Client: What surface does this nanobody cover on the flagellar protein FlaF, from unclassified Hyphomicrobiales?

Target: MSYGVSAYSKAKTTAELSPRELEATLLMKGAAKLESVKRDWDVRKGMDDALAYNRKLWTILVTSATDPTNPLPRKAKEDFGKLGVFVLQSLISLAAEPKIEQVNRLIEINATVASGLRN

Starting binder: EVQLQASGGGFVQPGGSLRLSCAASGYTSNTYAIGWFRQAPGKEREFVSAIIEIDEPYTYYADSVKGRFTISRDNSKNTVYLQMNSLRAEDTATYYCAPIKLLYDYSSASGYSYWGQGTQVTVSS

Backbone model:
Amino acid sequence: MSYGVSAYSKAKTTAELSPRELEATLLMKGAAKLESVKRDWDVRKGMDDALAYNRKLWTILVTSATDPTNPLPRKAKEDFGKLGVFVLQSLISLAAEPKIEQVNRLIEINATVASGLRN
Amino acid sequence: EVQLQASGGGFVQPGGSLRLSCAASGYTSNTYAIGWFRQAPGKEREFVSAIIEIDEPYTYYADSVKGRFTISRDNSKNTVYLQMNSLRAEDTATYYCAPIKLLYDYSSASGYSYWGQGTQVTVSS
Repeated sequence: MSYGVSAYSKAKTTAELSPRELEATLLMKGAAKLESVKRDWDVRKGMDDALAYNRKLWTILVTSATDPTNPLPRKAKEDFGKLGVFVLQSLISLAAEPKIEQVNRLIEINATVASGLRN
Repeated sequence: EVQLQASGGGFVQPGGSLRLSCAASGYTSNTYAIGWFRQAPGKEREFVSAIIEIDEPYTYYADSVKGRFTISRDNSKNTVYLQMNSLRAEDTATYYCAPIKLLYDYSSASGYSYWGQGTQVTVSS
């Protein structure tokens, strides 16, 4: 199922999205870039771009979640921090040794987190 | 500890323009997700504008500055700018920049920390 990222990103260069919608959009874009790499796994077109985008995004998310002044509940910050470390380590591993199963896992993580933000 | 430095403030007449800069200081600072805030004497800090630019820019503005202020980022300089046009007396404040808090309402001034002294903008005839 398409998440509509292509049409969405074209329309939203100067976005008026709510904060929650913006974060979900960024996560879904990360998932779409990873999904695109899977279309020709022998070539993995766009892998460097997909990895770089997701690394930057998750670095920002983890930095925000682990900021002591962030008002989120402590448990939520801890859980997000652990997830973020897993994602960042996975991105490093994929750069060194591409594995389609791990790409699938990262796609699911982005989509699941994005879905949680929209609710 | 101060990680971002706001600069470019000054004295300007109503209707004038200024461009503020927010540059990273220190090893690990970046400007991918930056918000501008302002505080007038005796008033609470308020949100002005935000930019998130990982590969393409996404921007958001407080209603009071829409159409007059433009936020942008120069990746090569790791710097965020706030172009302020059609300035009004009500825009007089100390302006601060800070990393926006994702997973929280980044347009809310509540709960934000900022670093540095900020930069003073004074709009007066």

Consultant: Mostly helices. The target offers a hydrophobic patch around Leu22, Leu26, Ile60 and Leu61, with Lys29 and Lys33 on one flank and a loop from Asp67 to Leu72 on the other. Numbering is sequential along each chain, without an antibody scheme. All structures and outcomes here are predicted rather than measured.

Client: Round one mutates the binder with Tyr32→Phe and Leu102→Trp. What do those positions touch?

Consultant: Tyr32, in CDR1, rests on target Lys56 and Ile60. Leu102, in CDR3, lies against Glu23, Ile60 and Leu61, its backbone hydrogen-bonding to Ser64. Predicted binding is weaker. The pose shifts and both positions lose Ile60, with tryptophan moving toward Asn70 and Pro71, perhaps because it fits the patch poorly.

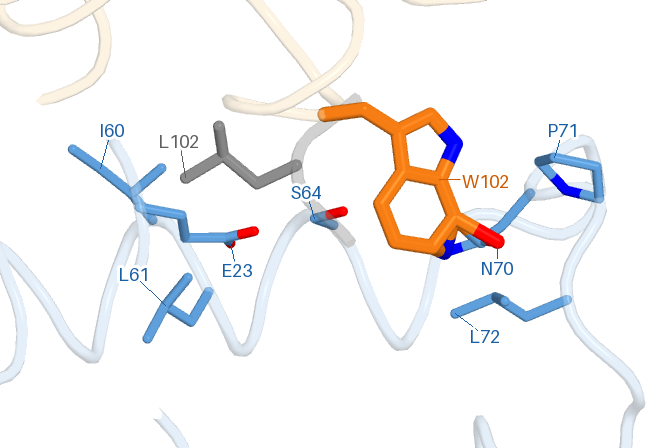
Leu102→Trp near target Ile60, Leu61 and Pro71, with the old side chain gray, the new orange and target residues blue. Throughout, dashed lines are the polar contacts of just the one model drawn; a bond that most other predictions lack is treated as absent in the text.

Client: What about Ile54→His with Tyr58→Val, in CDR2?

Consultant: Ile54 nestles among target Tyr53, Lys56, Leu57 and Ile60, while Tyr58 covers Leu22 and Leu26. The variant is far less likely to bind, by the model, and has no reliable placement. Making one contact polar while shrinking the other plausibly costs too much hydrophobic burial.

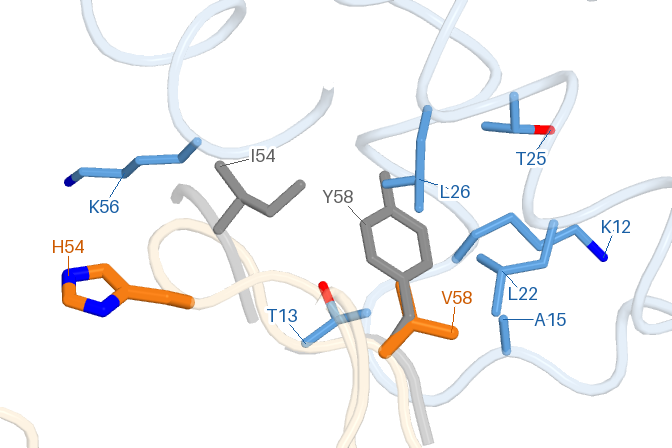
Ile54→His and Tyr58→Val, overlaid on the earlier pose, near target Leu22, Leu26 and Lys56.

Client: And Asp55→Trp with Lys101→Leu?

Consultant: Asp55 forms salt bridges with target Lys29 and Lys33 and touches Tyr53. Lys101 pairs with Asp67 and hydrogen-bonds to Thr69. The mutations are predicted to diminish binding sharply. No convincing complex emerges, possibly because charge pairing disappears on both flanks.

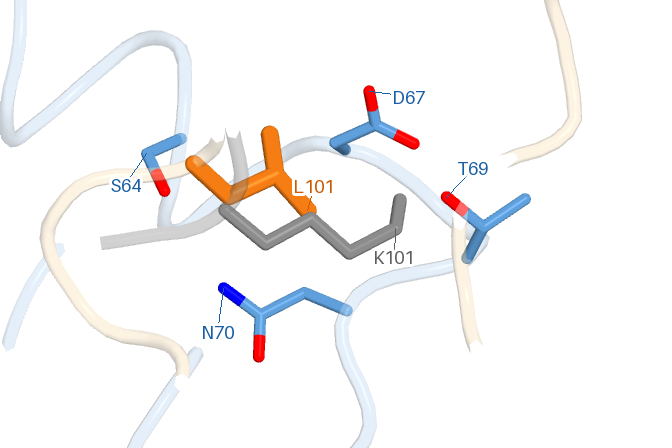
Lys101→Leu beside target Asp67 and Thr69.

Client: Round four tries Ile52→Tyr and Pro57→Arg.

Consultant: Ile52 contacts target Leu22 and Leu26; Pro57 only grazes Lys12. This pair is predicted to destabilize the complex. Tyrosine keeps Leu22 alone, and arginine finds no lasting partner. The pose moves, pulling binder Ile54 off Lys56 and Leu57. Added bulk or a more flexible loop could be responsible.

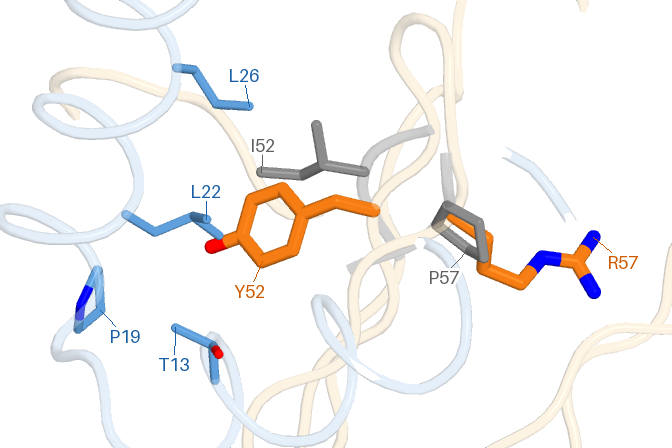
Ile52→Tyr and Pro57→Arg near target Leu22 and Leu26.

Client: How do Tyr58→His and Leu102→Tyr fare?

Consultant: They replace the cover over target Leu22 and Leu26 and the leucine against Ile60 and Leu61. Predicted binding is about unchanged, so the starting design remains the incumbent. In a shifted pose, histidine retains Leu22, and tyrosine hydrogen-bonds to Thr69 and the Asn70 backbone. Those bonds may offset the lost packing.

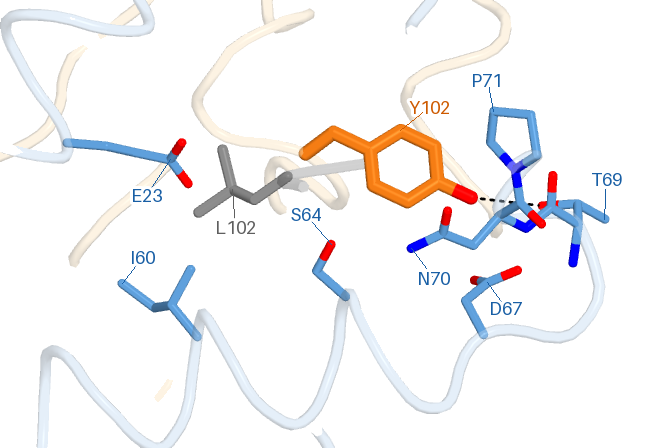
Leu102→Tyr near target Thr69 and Asn70.

Client: Next, Lys101→Arg with Asp105→Thr?

Consultant: Lys101 holds target Asp67 and Thr69, whereas Asp105 just brushes Pro19 and Arg20. Predicted binding weakens. Arginine keeps a bond to Thr69 but loses the salt bridge, and threonine skims Pro71. The binder also shifts, separating its Ile54 from Ile60, which may contribute.

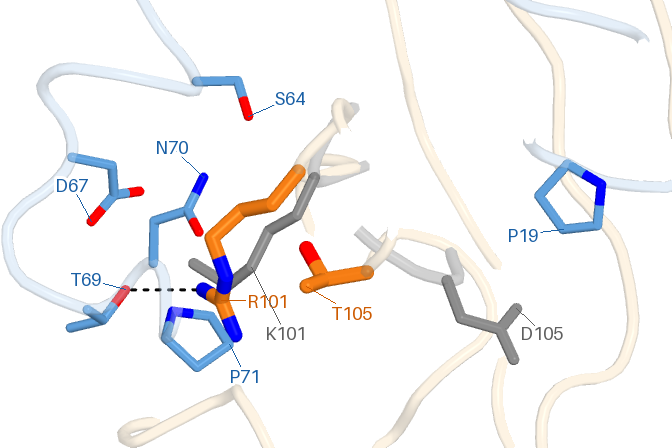
Lys101→Arg and Asp105→Thr near target Pro19, Thr69 and Pro71.

Client: And Lys101→Arg with Ser113→Lys?

Consultant: Both original residues hydrogen-bond to target Thr69, and Lys101 also pairs with Asp67. This combination is predicted to boost binding and becomes the incumbent. Arginine bonds to the Thr69 backbone, while binder Lys113 and Tyr114 lean on that threonine, perhaps securing the loop. Since Arg101 appears in the previous round too, its companion mutation seems to matter.

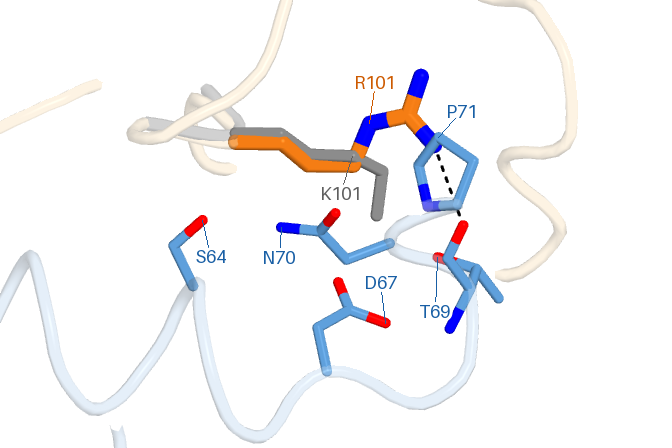
Lys101→Arg beside target Asp67, Thr69 and Asn70.

Client: Round eight combines Asn30→Leu, Asp55→Trp and Arg101→Ser.

Consultant: Asn30 scarcely reaches target Thr59, Asp55 bridges Lys29 and Lys33, and Arg101 holds the Thr69 backbone. Predicted binding is much weaker, and the placement is unresolved. As in round three, positions 55 and 101 lose their charges together, so I suspect that loss without knowing which matters more.

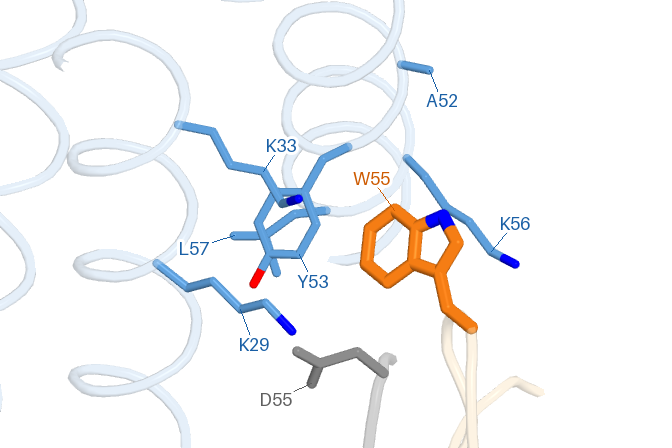
Asp55→Trp near target Lys29, Lys33 and Tyr53.

Client: What happens with Ser107→Arg and Ser110→Ala?

Consultant: Neither CDR3 serine has a consistent target contact. The pair is predicted to stabilize the complex, and both carry forward. Arginine stays unengaged and alanine only brushes Thr69 and Pro71, so their contacts explain little. The effect may be indirect: binder Leu103 gains Leu117, and Tyr106 regains Leu22.

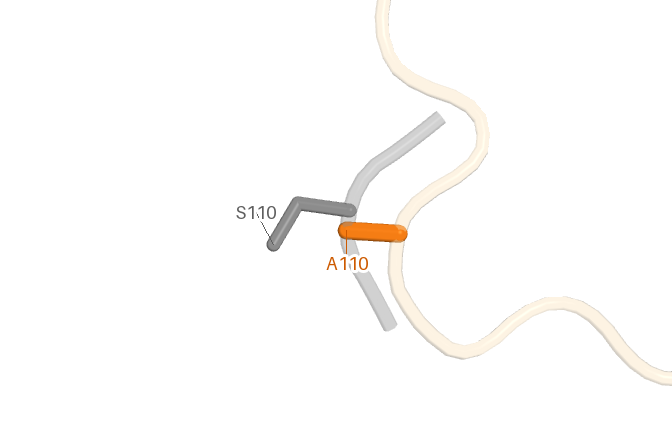
Ser110→Ala, with no target residue close enough to draw.

Client: Then Tyr104→Leu with Ala110→Ser?

Consultant: Tyr104 sits on target Pro71, its backbone bonded to Arg20; Ala110 lightly touches Thr69 and Pro71. By the model, this variant is less likely to bind. Leucine keeps both contacts and adds Asn70, but serine loses touch, and binder Tyr114 leaves Thr69. An aromatic ring may suit the proline better, though the reversion could also matter.

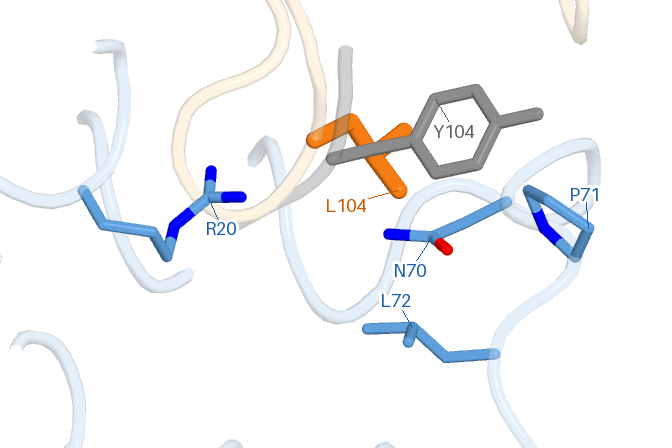
Tyr104→Leu near target Arg20, Asn70 and Pro71.

Client: How about Ile52→Val, Tyr58→Phe and Leu102→Arg?

Consultant: Ile52 now touches target Leu22, Tyr58 spans Leu22 and Leu26, and Leu102 covers Ile60 and Leu61, with backbone bonds to Ser64 and Asn70. These mutations are predicted to diminish binding. Valine hardly reaches the leucines, phenylalanine adds Leu17, and arginine turns to pair with Asp67. In the altered pose, binder Tyr32 and Ile54 also leave Ile60, a loss that new salt bridges apparently cannot repay.

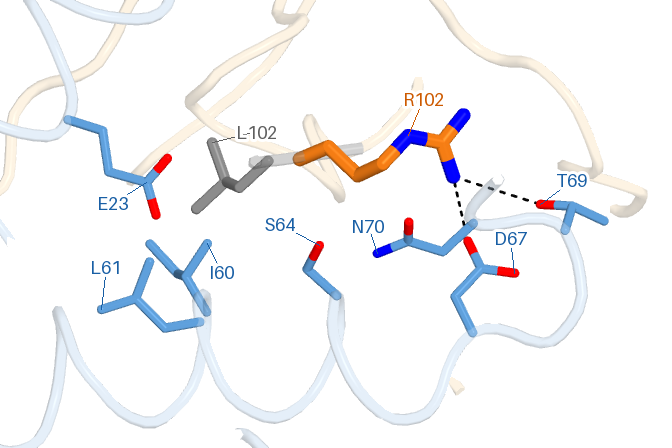
Leu102→Arg near target Ile60, Leu61 and Asp67.

Client: Round twelve pairs Ile54→Val with Tyr104→Pro.

Consultant: Ile54 touches target Tyr53, Lys56, Leu57 and Ile60; Tyr104 engages Arg20 and Pro71. The complex is predicted to be greatly destabilized. Valine, one carbon shorter, misses Ile60. Proline contacts Pro71 and Leu72, but the backbone bond to Arg20 is gone. Both losses probably count.

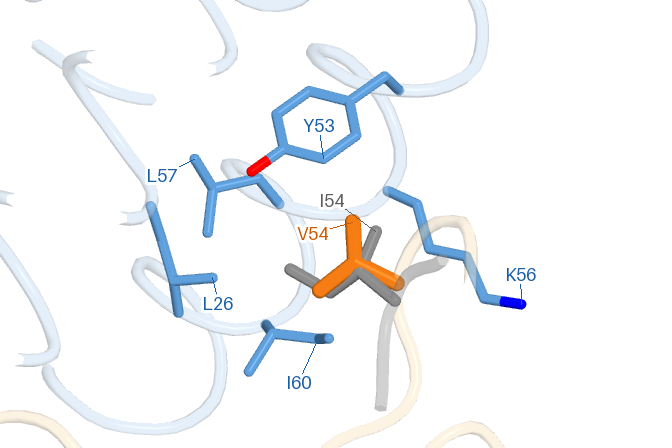
Ile54→Val among target Tyr53, Lys56, Leu57 and Ile60.

Client: And Tyr32→Gln, Ile54→Val and Tyr104→Leu?

Consultant: Tyr32 and Ile54 share target Lys56 and Ile60, while Tyr104 holds Arg20 and Pro71. Predicted binding is far weaker. Glutamine loses Lys56, valine again misses Ile60, and leucine loses the Arg20 bond. The drop exceeds round ten's, which also has Leu104, suggesting that thinner packing at 32 or 54 adds to the cost.

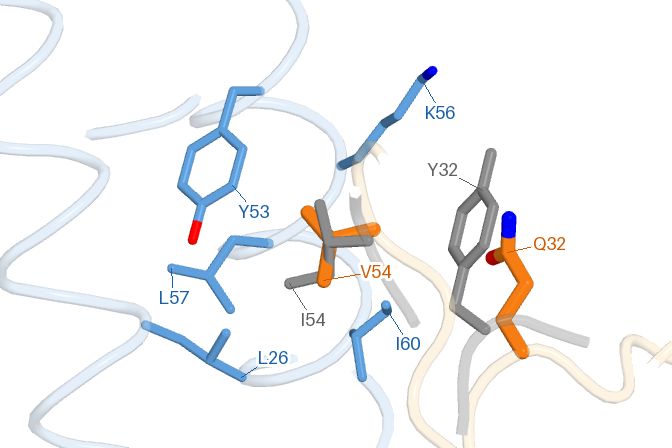
Tyr32→Gln and Ile54→Val near target Lys56 and Ile60.

Client: What of Glu56→Asp, Ile100→Ala and Leu103→Met?

Consultant: Glu56 pairs with target Lys29, and Ile100 grazes Ser64. Leu103 reaches Leu61, Leu72, Phe80 and Leu117, its backbone bonded to Glu23. The variant is more likely to bind, by the model, and becomes the incumbent. Aspartate and alanine preserve their predecessors' contacts, while methionine trades Leu72 for Ala65. Its flexibility may suit that pocket, but the credit cannot be separated.

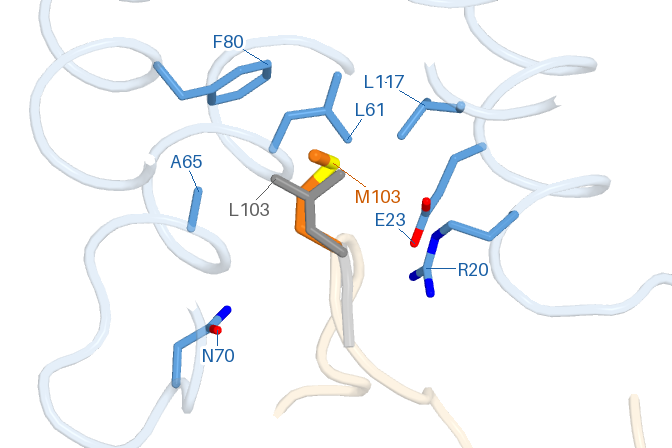
Leu103→Met among target Leu61, Ala65, Phe80 and Leu117.

Client: And Tyr32→Asp, Leu102→Ser and Gly111→Gln?

Consultant: Tyr32 lies on target Lys56 and Ile60, Leu102 on Ile60 and Leu61, and Gly111 just meets Thr69. The set is predicted to diminish binding severely. Glutamine bonds to Thr69, but aspartate barely makes contact and serine keeps only Ser64. The pose shifts, and binder Met103 leaves Leu61. Small polar residues probably leave the hydrophobic patch poorly covered.

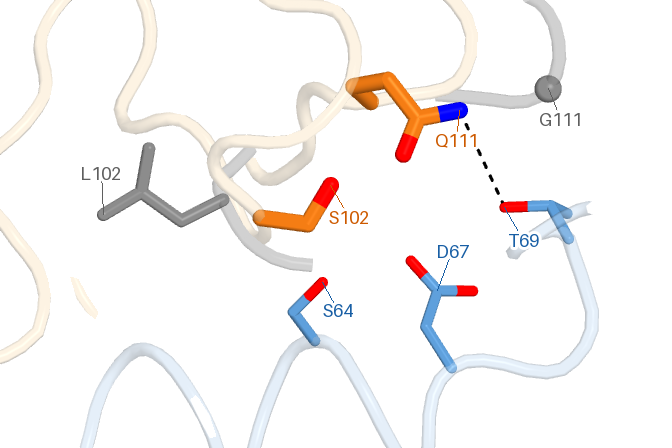
Leu102→Ser and Gly111→Gln near target Ser64, Asp67 and Thr69, with the old binder overlaid on the new pose.

Client: Which design is best overall?

Consultant: The one from round fourteen, carrying Glu56→Asp, Ile100→Ala, Lys101→Arg, Leu103→Met, Ser107→Arg, Ser110→Ala and Ser113→Lys. Its predicted binding is far stronger than the start's, with a confidently modelled interface.

Final binder: EVQLQASGGGFVQPGGSLRLSCAASGYTSNTYAIGWFRQAPGKEREFVSAIIEIDDPYTYYADSVKGRFTISRDNSKNTVYLQMNSLRAEDTATYYCAPARLMYDYRSAAGYKYWGQGTQVTVSS

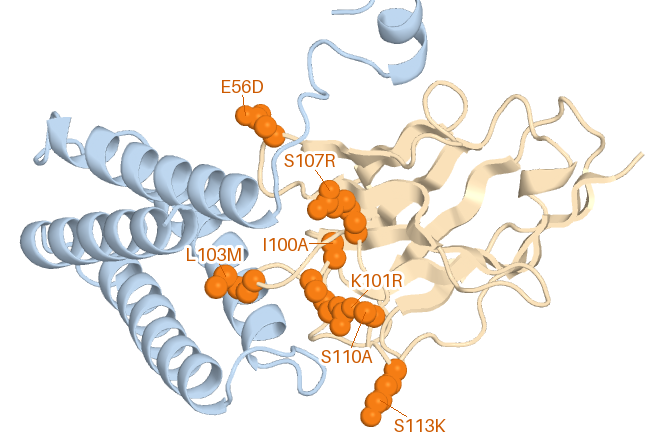
The whole final complex, with the target pale blue, the binder pale orange and side chains that differ from the start as orange spheres.

Client: So what does this target want from a binder?

Consultant: The predictions favor hydrophobic cover at the center: binder Tyr32, Ile54 and Leu102 around target Ile60, methionine or leucine at 103 against Leu61 and Phe80, and Ile52 with a ring at 58 over Leu22. On the flanks, they favor acidic residues at 55 and 56 facing Lys29 and Lys33, a long basic side chain at 101 beside Thr69, and Tyr104 on Pro71 with its backbone bonded to Arg20.

Because mutations come in groups, single-position preferences remain inferences. The predictions argue against shortening Ile54, replacing Tyr104, putting small polar residues at 32 and 102, or removing the charges at 55 and 101 together. Trading away cover on Ile60 for polar contacts at best breaks even.